Target, a MarR family transcriptional regulator from Lactobacillaceae: MEDSQLLDEYVEIYMSAIKYVEDLVSQPTKAYKLSFEQFLIMKEIAEDSSVSLIDIAKKRGVTRGAISRQIRVLLKLDYISQSTDPSDRRRLILNLTPSGQQTVSELLPKVQERFSSWMMAFGKENAKQMLFLMNEFRQKVMAEEN

Starting binder, a 75-residue minibinder: EPPTNNEVAVQMHDIYFDLYDELEEEYDEEAMDILDEVLEDFIDEFDADPEAFLAGGGIAGFRRRLRRRFRRALR

The predicted pose of the binder on its target:
Amino acid sequence: MEDSQLLDEYVEIYMSAIKYVEDLVSQPTKAYKLSFEQFLIMKEIAEDSSVSLIDIAKKRGVTRGAISRQIRVLLKLDYISQSTDPSDRRRLILNLTPSGQQTVSELLPKVQERFSSWMMAFGKENAKQMLFLMNEFRQKVMAEEN
Amino acid sequence: EPPTNNEVAVQMHDIYFDLYDELEEEYDEEAMDILDEVLEDFIDEFDADPEAFLAGGGIAGFRRRLRRRFRRALR
Repeated sequence: MEDSQLLDEYVEIYMSAIKYVEDLVSQPTKAYKLSFEQFLIMKEIAEDSSVSLIDIAKKRGVTRGAISRQIRVLLKLDYISQSTDPSDRRRLILNLTPSGQQTVSELLPKVQERFSSWMMAFGKENAKQMLFLMNEFRQKVMAEEN
Repeated sequence: EPPTNNEVAVQMHDIYFDLYDELEEEYDEEAMDILDEVLEDFIDEFDADPEAFLAGGGIAGFRRRLRRRFRRALR
């Protein structure tokens, strides 16, 4: 199989399948005026009370400014608050407000239900194999990028 | 009541974000990394000597000082 043919097939599958699953899983967030990315940011804040804006930017491979724009939306919606780390004021720490906490607790099971629906349609064993291969790709290819 | 050091530092971050949005239209990502470093330097200076920060204008003049040091660092 030619590498150029394999590339074309990869791109086609990514554009048709992966984007579809993302849209399917993310639909519940629209009722809360959130993008799926904004929801995932809030979920990460919920899971780590010491997470900083820089930590989120690094994890997602985006600039500090790109994350800042998402954070400003969440601040305006009153879903998060910010403070500095007492031991290092260069770190801007993010926390959920009571409204943000309630939003995550309502949204998470809805998002999980949509995910579970496609996993049932795809098949549990197929989903496990796909995750195994994606993790192999991450460990073998992405780790060499630094 | 005067702001706490934490509140001042949050204000410094907020001013940085506003300036970042303005400058990213003109500068590339590598240059904007320098702005990040300049912010961190100002915060470290604030932590070491808050009275000197206030004597230098405090929050009221911070956007201008941040922009000026950024431009100087680019040279």

The target site spans helical residues (Leu53, Arg64, Gly65, Ser68, Arg69, Arg72), strand residues (Gln82, Ser83, Thr84, Leu92) and loop residues (Thr63, Asp88, Arg89, Arg90). The binder meets it with its first two helices. Below, mutated residues always belong to the binder and their contact partners to the target. All structures and outcomes are computed, and none has been checked by experiment.

Step 1 combines A9N, D14N, Y16V and D18G. Ala9 rests against Thr84 and Arg89, Asp14 hydrogen-bonds to Gln82, Tyr16 touches Arg64, and Asp18 forms a salt bridge with Arg72. Would this variant outcompete the starting design?

Result: No, it is predicted to lose badly. It cannot be placed reliably on the target, and no single mutation can be blamed.

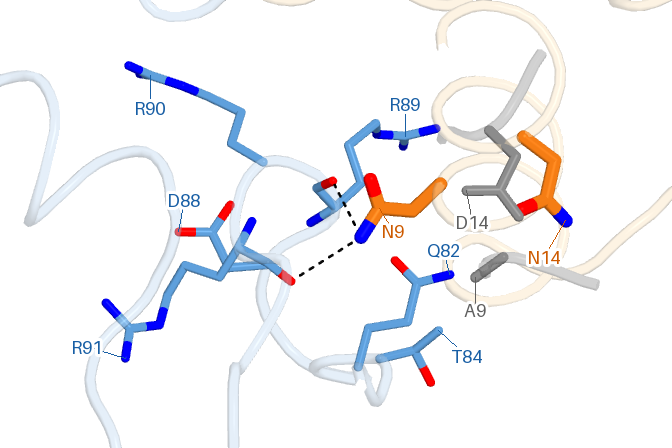
A9N and D14N near target Gln82, Thr84 and Arg89, with old side chains gray, new ones orange and target residues blue. Dashes in these pictures mark polar contacts in a single prediction; the text follows the consensus of the predictions, so the two can differ.

Step 2 makes H13Y. His13 hydrogen-bonds to the Arg89 backbone and lies against Arg90 and Leu92. How does this alter the interaction?

Result: The predicted interaction is diminished, with no dependable binding arrangement. The larger tyrosine probably cannot reproduce histidine's backbone hydrogen bond.

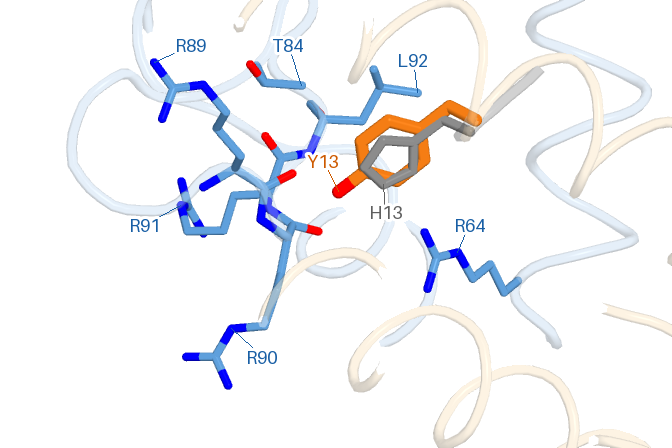
H13Y, overlaid on the earlier pose, near target Arg89, Arg90 and Leu92.

Step 3 makes E1G. Glu1, at the binder's tip, has no lasting target contact. Does this weaken binding?

Result: No, predicted binding looks about the same. Glycine also stays clear of the target, and the starting design remains the current lead.

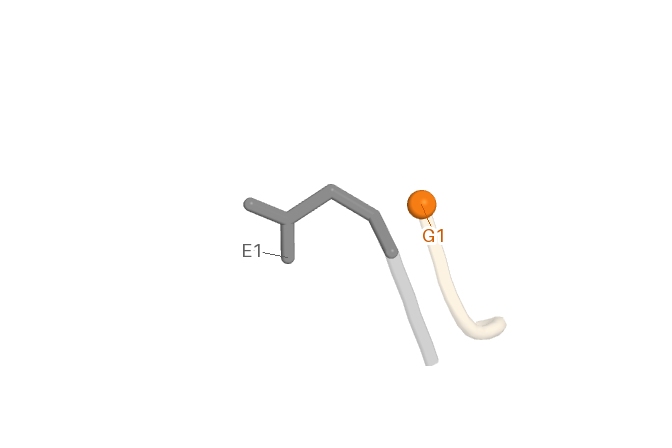
E1G, with no target residue close enough to draw.

Step 4 combines V10P, Y16E, E24I and E29Y. Val10 touches Gln82 and Ser83, Tyr16 meets Arg64, Glu24 salt-bridges to Arg69, and Glu29 touches Thr63. Would this outcompete the current lead?

Result: No, it is expected to fall far behind, and its placement is uncertain. Proline may disrupt the first helix, and isoleucine cannot form a salt bridge, but neither is tested alone.

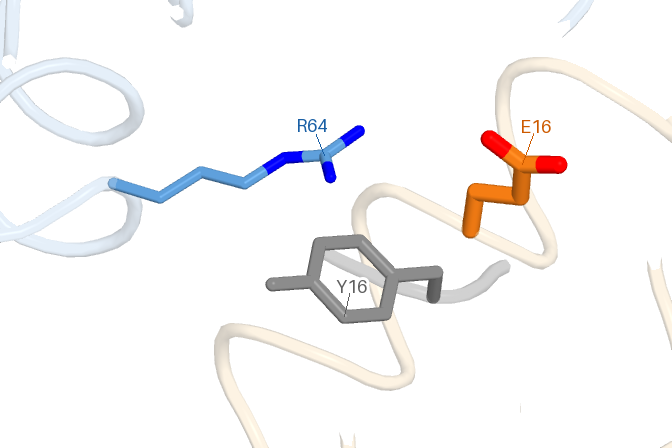
Y16E, overlaid on the earlier pose, near target Arg64.

Step 5 makes F17Y. Phe17 nestles against Leu53, Ser68 and Leu92, while its backbone hydrogen-bonds to Arg72. What happens to the interaction?

Result: It is diminished in the prediction, which yields no trustworthy pose. The added hydroxyl probably fits poorly between the target's leucines.

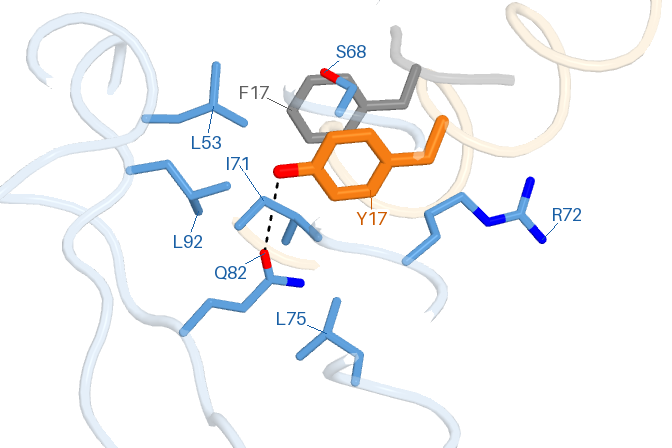
F17Y among target Leu53, Ser68, Arg72 and Leu92.

Step 6 combines N6Y, F17N and E40T. Asn6 hydrogen-bonds to Thr84, including its backbone, Phe17 sits by Leu53 and Leu92, and Glu40 lies against Arg90. Does this weaken binding?

Result: Yes, predicted binding is much weaker, and the complex is poorly defined. Lost hydrogen bonds and lost hydrophobic packing could both contribute.

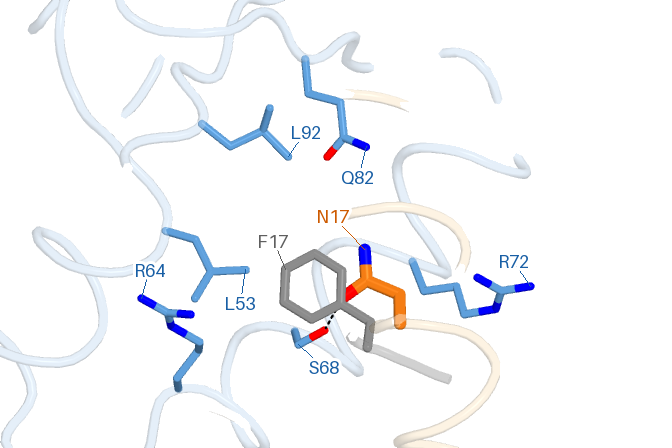
F17N near target Leu53, Ser68 and Leu92.

Step 7 combines N5L, V8I and E40D. Asn5 grazes Arg89, Val8 has no stable partner, and Glu40 touches Arg90. Would this outcompete the current lead?

Result: Yes, it is predicted to win, and it becomes the current lead. Leu5 and Ile8 remain peripheral, while Asp40 keeps Arg90 and gains a salt bridge with Arg64. The shorter acid may position its charge better, though the other mutations could also help.

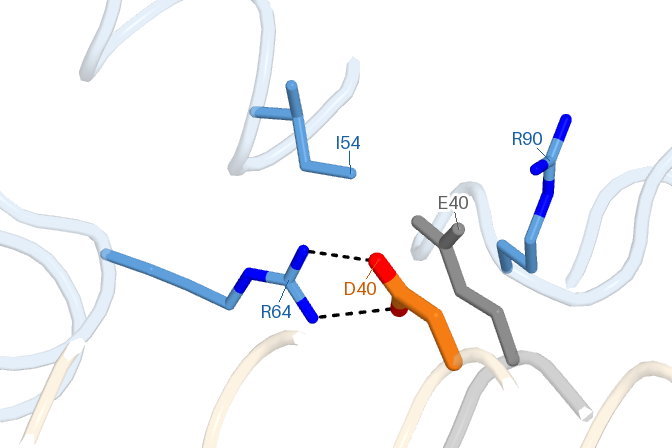
E40D near target Arg64 and Arg90.

Step 8 combines L5K, F17T, D18S and Y20F. Leu5 brushes Arg89, Phe17 contacts Leu53, Ser68 and Leu92, Asp18 now only skims Arg72, and Tyr20 covers Gly65. How does the interaction change?

Result: The modelled interaction is greatly diminished. Ser18 and Phe20 keep similar contacts, but Thr17, despite hydrogen-bonding to Ser68, loses both leucines. Lys5 also brings positive charge close to Arg89. Either change could be costly.

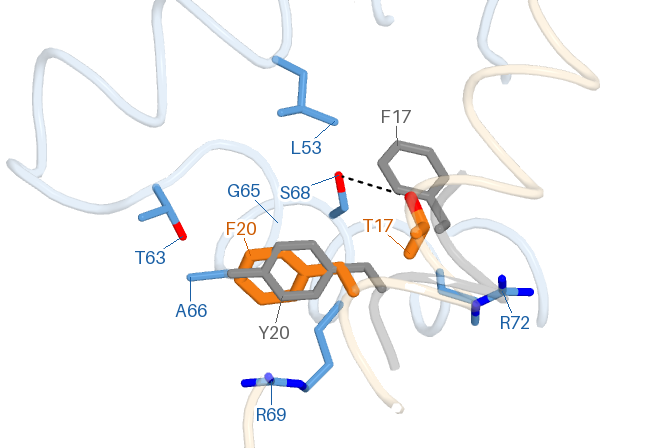
F17T and Y20F near target Leu53, Gly65 and Ser68.

Step 9 combines F17G, E29N, D36Y and D40S. Phe17 lies against Leu53 and Leu92, Glu29 now has no regular partner, Asp36 touches Arg64, and Asp40 bridges to Arg64 and touches Arg90. Does this weaken binding?

Result: Yes, severely in the prediction, with no credible placement. Removing the ring together with the acids facing Arg64 likely strips away too much support.

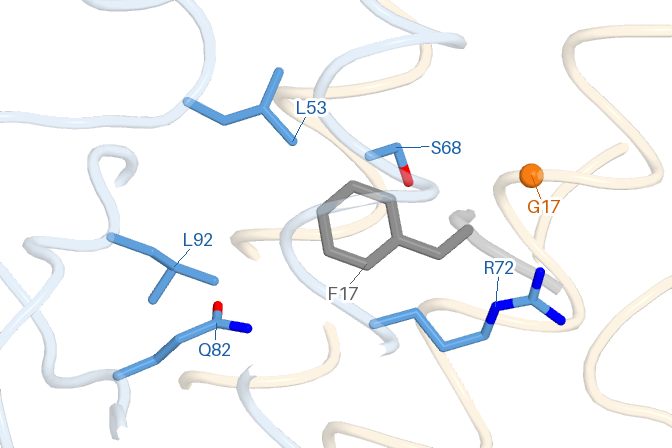
F17G near target Leu53, Ser68 and Leu92.

Step 10 makes F17I alone, replacing the ring that meets Leu53, Ser68 and Leu92. Would this outcompete the current lead?

Result: No, it is expected to lose. Ile17 touches Ser68 and Arg72 but neither leucine. Hydrophobicity alone seems insufficient without phenylalanine's reach and shape.

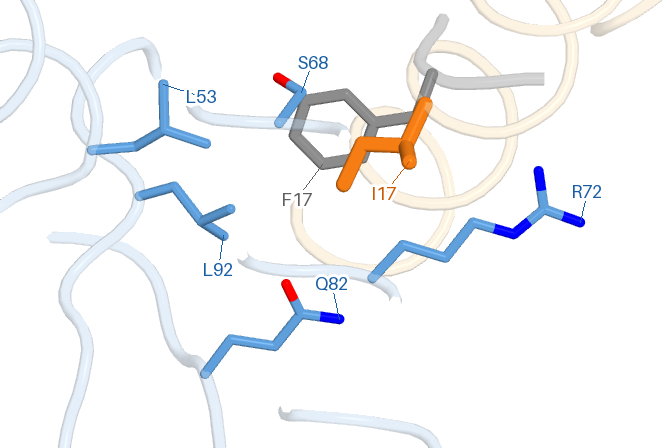
F17I near target Leu53, Ser68, Arg72 and Leu92.

Step 11 makes D47N. Asp47 lies against Arg89 and forms a salt bridge with it. How does this alter the interaction?

Result: The predicted interaction is sharply diminished. Asn47 hydrogen-bonds to Arg89 instead. The binder's Leu5 and Phe46 now press on that arginine, and its His13 loses the hydrogen bond to the Arg89 backbone. This rearrangement may matter beyond the lost charge.

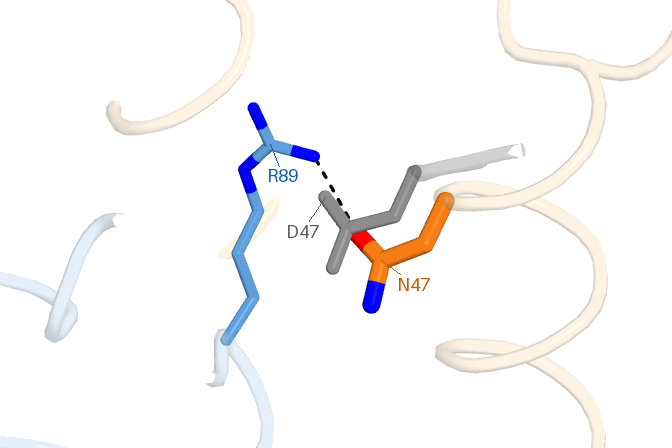
D47N beside target Arg89.

Step 12 makes D14N. Asp14 hydrogen-bonds to Gln82. Does this weaken binding?

Result: No, it strengthens predicted binding, and the variant becomes the current lead. Asn14 keeps the hydrogen bond, so the contacts do not explain the gain. A neutral amide may be easier to bury beside an uncharged partner. The mutation was also present in step 1, showing how a combination can hide a helpful change.

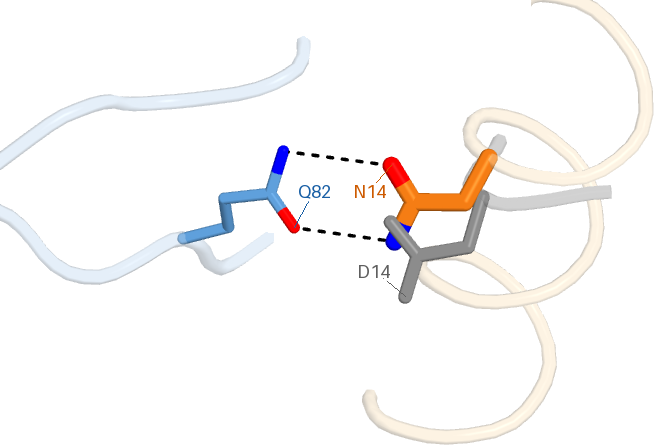
D14N beside target Gln82.

Step 13 combines F17L, D21F, D36E and D47N. Phe17 now touches Leu53, Arg64, Ser68 and Leu92. Asp21 salt-bridges to Arg69 and Arg72, Asp36 to Arg64, and Asp47 to Arg89. Would this outcompete the current lead?

Result: No, it is predicted to lose heavily. Leu17 retains only Leu53 and Ser68, Phe21 touches its arginines without pairing charges, and Asn47 again forms a hydrogen bond. Glu36 keeps its bridge and adds contacts with Thr63 and the Arg64 backbone, but the losses apparently dominate.

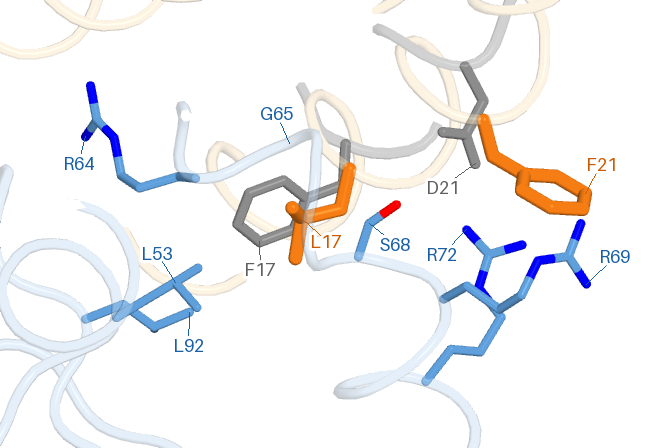
F17L and D21F near target Leu53, Ser68, Arg69 and Arg72.

Step 14 combines E1G, L39F, D47S and G56A. Glu1 and Gly56 have no settled target contacts, Leu39 grazes Arg64, and Asp47 bridges to Arg89. What happens to the interaction?

Result: The computed interaction is enhanced, making this the current lead. Gly1, Phe39 and Ala56 have no lasting partners, Ser47 only brushes Arg89, and the binder's Asp44 now lies near the target's like-charged Asp88. These contacts do not account for the gain; Phe39 or Ala56 might stabilize the binder's fold. The salt bridge at position 47 is evidently dispensable here, despite step 11.

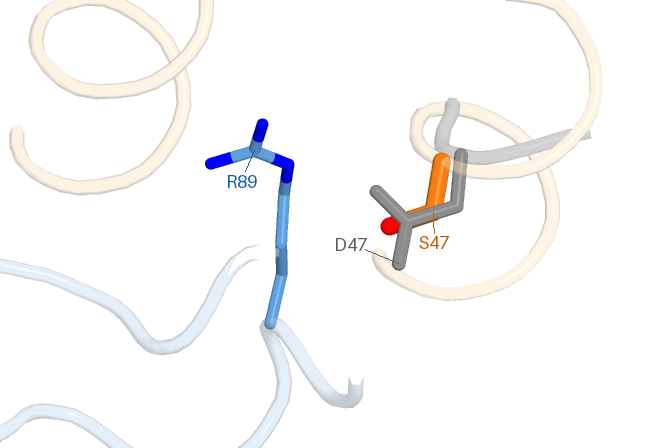
D47S beside target Arg89.

Step 15 combines F17W, D36E and I43V. Phe17 contacts Leu53, Ser68 and Leu92, Asp36 bridges to Arg64, and Ile43 rests on Arg89 and Arg90. Does this weaken binding?

Result: Yes, predicted binding drops steeply, leaving the pose unresolved. Tryptophan may be too bulky and valine too short, but their effects cannot be separated.

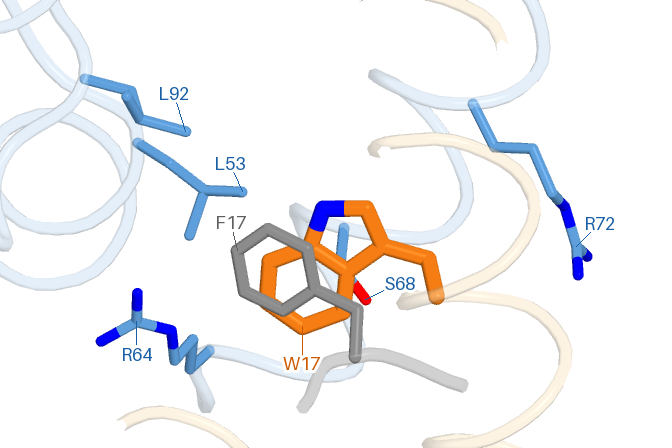
F17W near target Leu53, Ser68 and Leu92.

Step 16 combines L5A, F17W and Y20K. Leu5 skims Arg89, Phe17 sits against Leu53 and Leu92, and Tyr20 covers Gly65. Would this outcompete the current lead?

Result: No, it is expected to trail far behind, again without a reliable placement. Tryptophan remains a suspect, and lysine may be repelled by the target's nearby arginines.

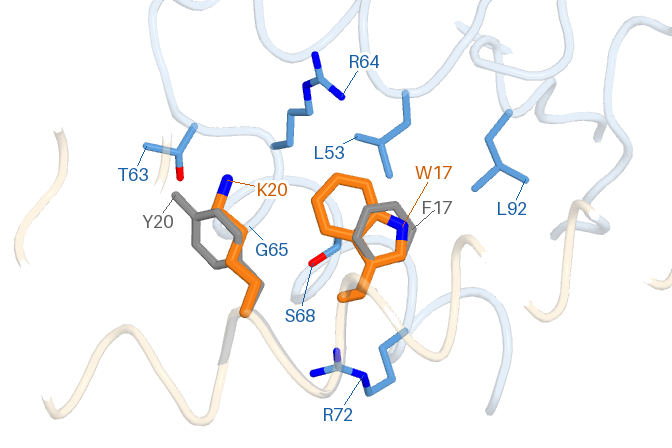
F17W and Y20K, overlaid on the earlier pose, near target Leu53, Arg64, Gly65 and Leu92.

Step 17 combines N6H, D18N, Y20V and D44A. Asn6 touches Ser83 and hydrogen-bonds to Thr84, Asp18 grazes Arg72, Tyr20 covers Gly65, and Asp44 bridges to Arg90 near Asp88. How does the interaction change?

Result: It is predicted to be greatly diminished. His6 keeps Ser83 and the Thr84 backbone but loses the side-chain hydrogen bond. Asn18 changes little, Val20 hardly reaches Gly65, and Ala44 loses contact. The binder's Phe17 regains Arg64, apparently too little to compensate.

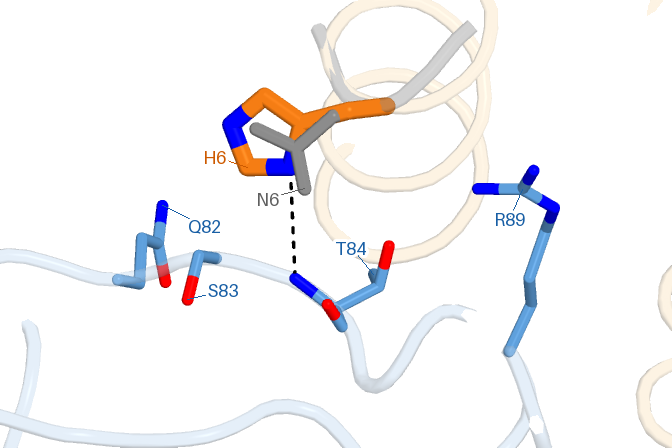
N6H near target Ser83 and Thr84.

The best design comes from step 14 and carries E1G, N5L, V8I, D14N, L39F, E40D, D47S and G56A. Its predicted binding is far better than the starting design's, with a confidently modelled interface.

Final binder: GPPTLNEIAVQMHNIYFDLYDELEEEYDEEAMDILDEVFDDFIDEFSADPEAFLAAGGIAGFRRRLRRRFRRALR

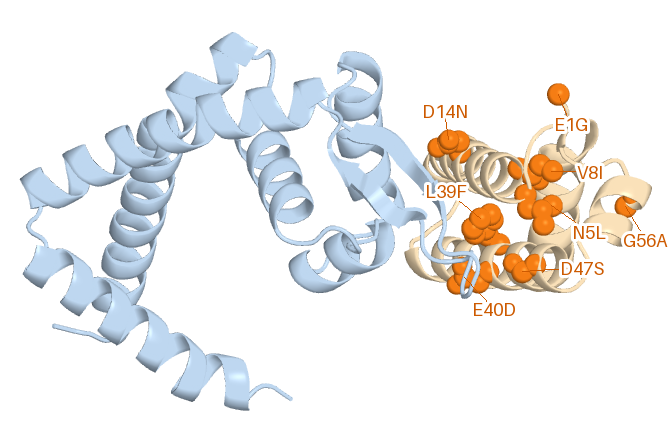
The final complex, with the target pale blue, the binder pale orange and side chains that differ from the start as orange spheres.

On the binder's first helix, the predictions favor Phe17 against the target's Leu53, Ser68 and Leu92, His13 at the Arg89 backbone, and neutral Asn14 beside Gln82. These choices are each supported by single mutations. With less direct evidence, they favor Asn6 bonding to Thr84, compact Ala9 and Val10 along the target's strand, and aromatic Tyr16 and Tyr20 over Arg64 and Gly65.

The target's arginines appear to suit acidic binder residues: Asp21 for Arg69 and Arg72, Glu24 for Arg69, Asp36 and Asp40 for Arg64, and Asp44 for Arg90. The binder's Ile43 and Phe46 add nonpolar packing against the Arg89 loop.

The predictions disfavor every replacement tried for Phe17, tyrosine at position 13, and asparagine at position 47, although serine there is tolerated in combination. Proline in the first helix and lysine near the target's arginines also look best avoided, though they appear only alongside other mutations.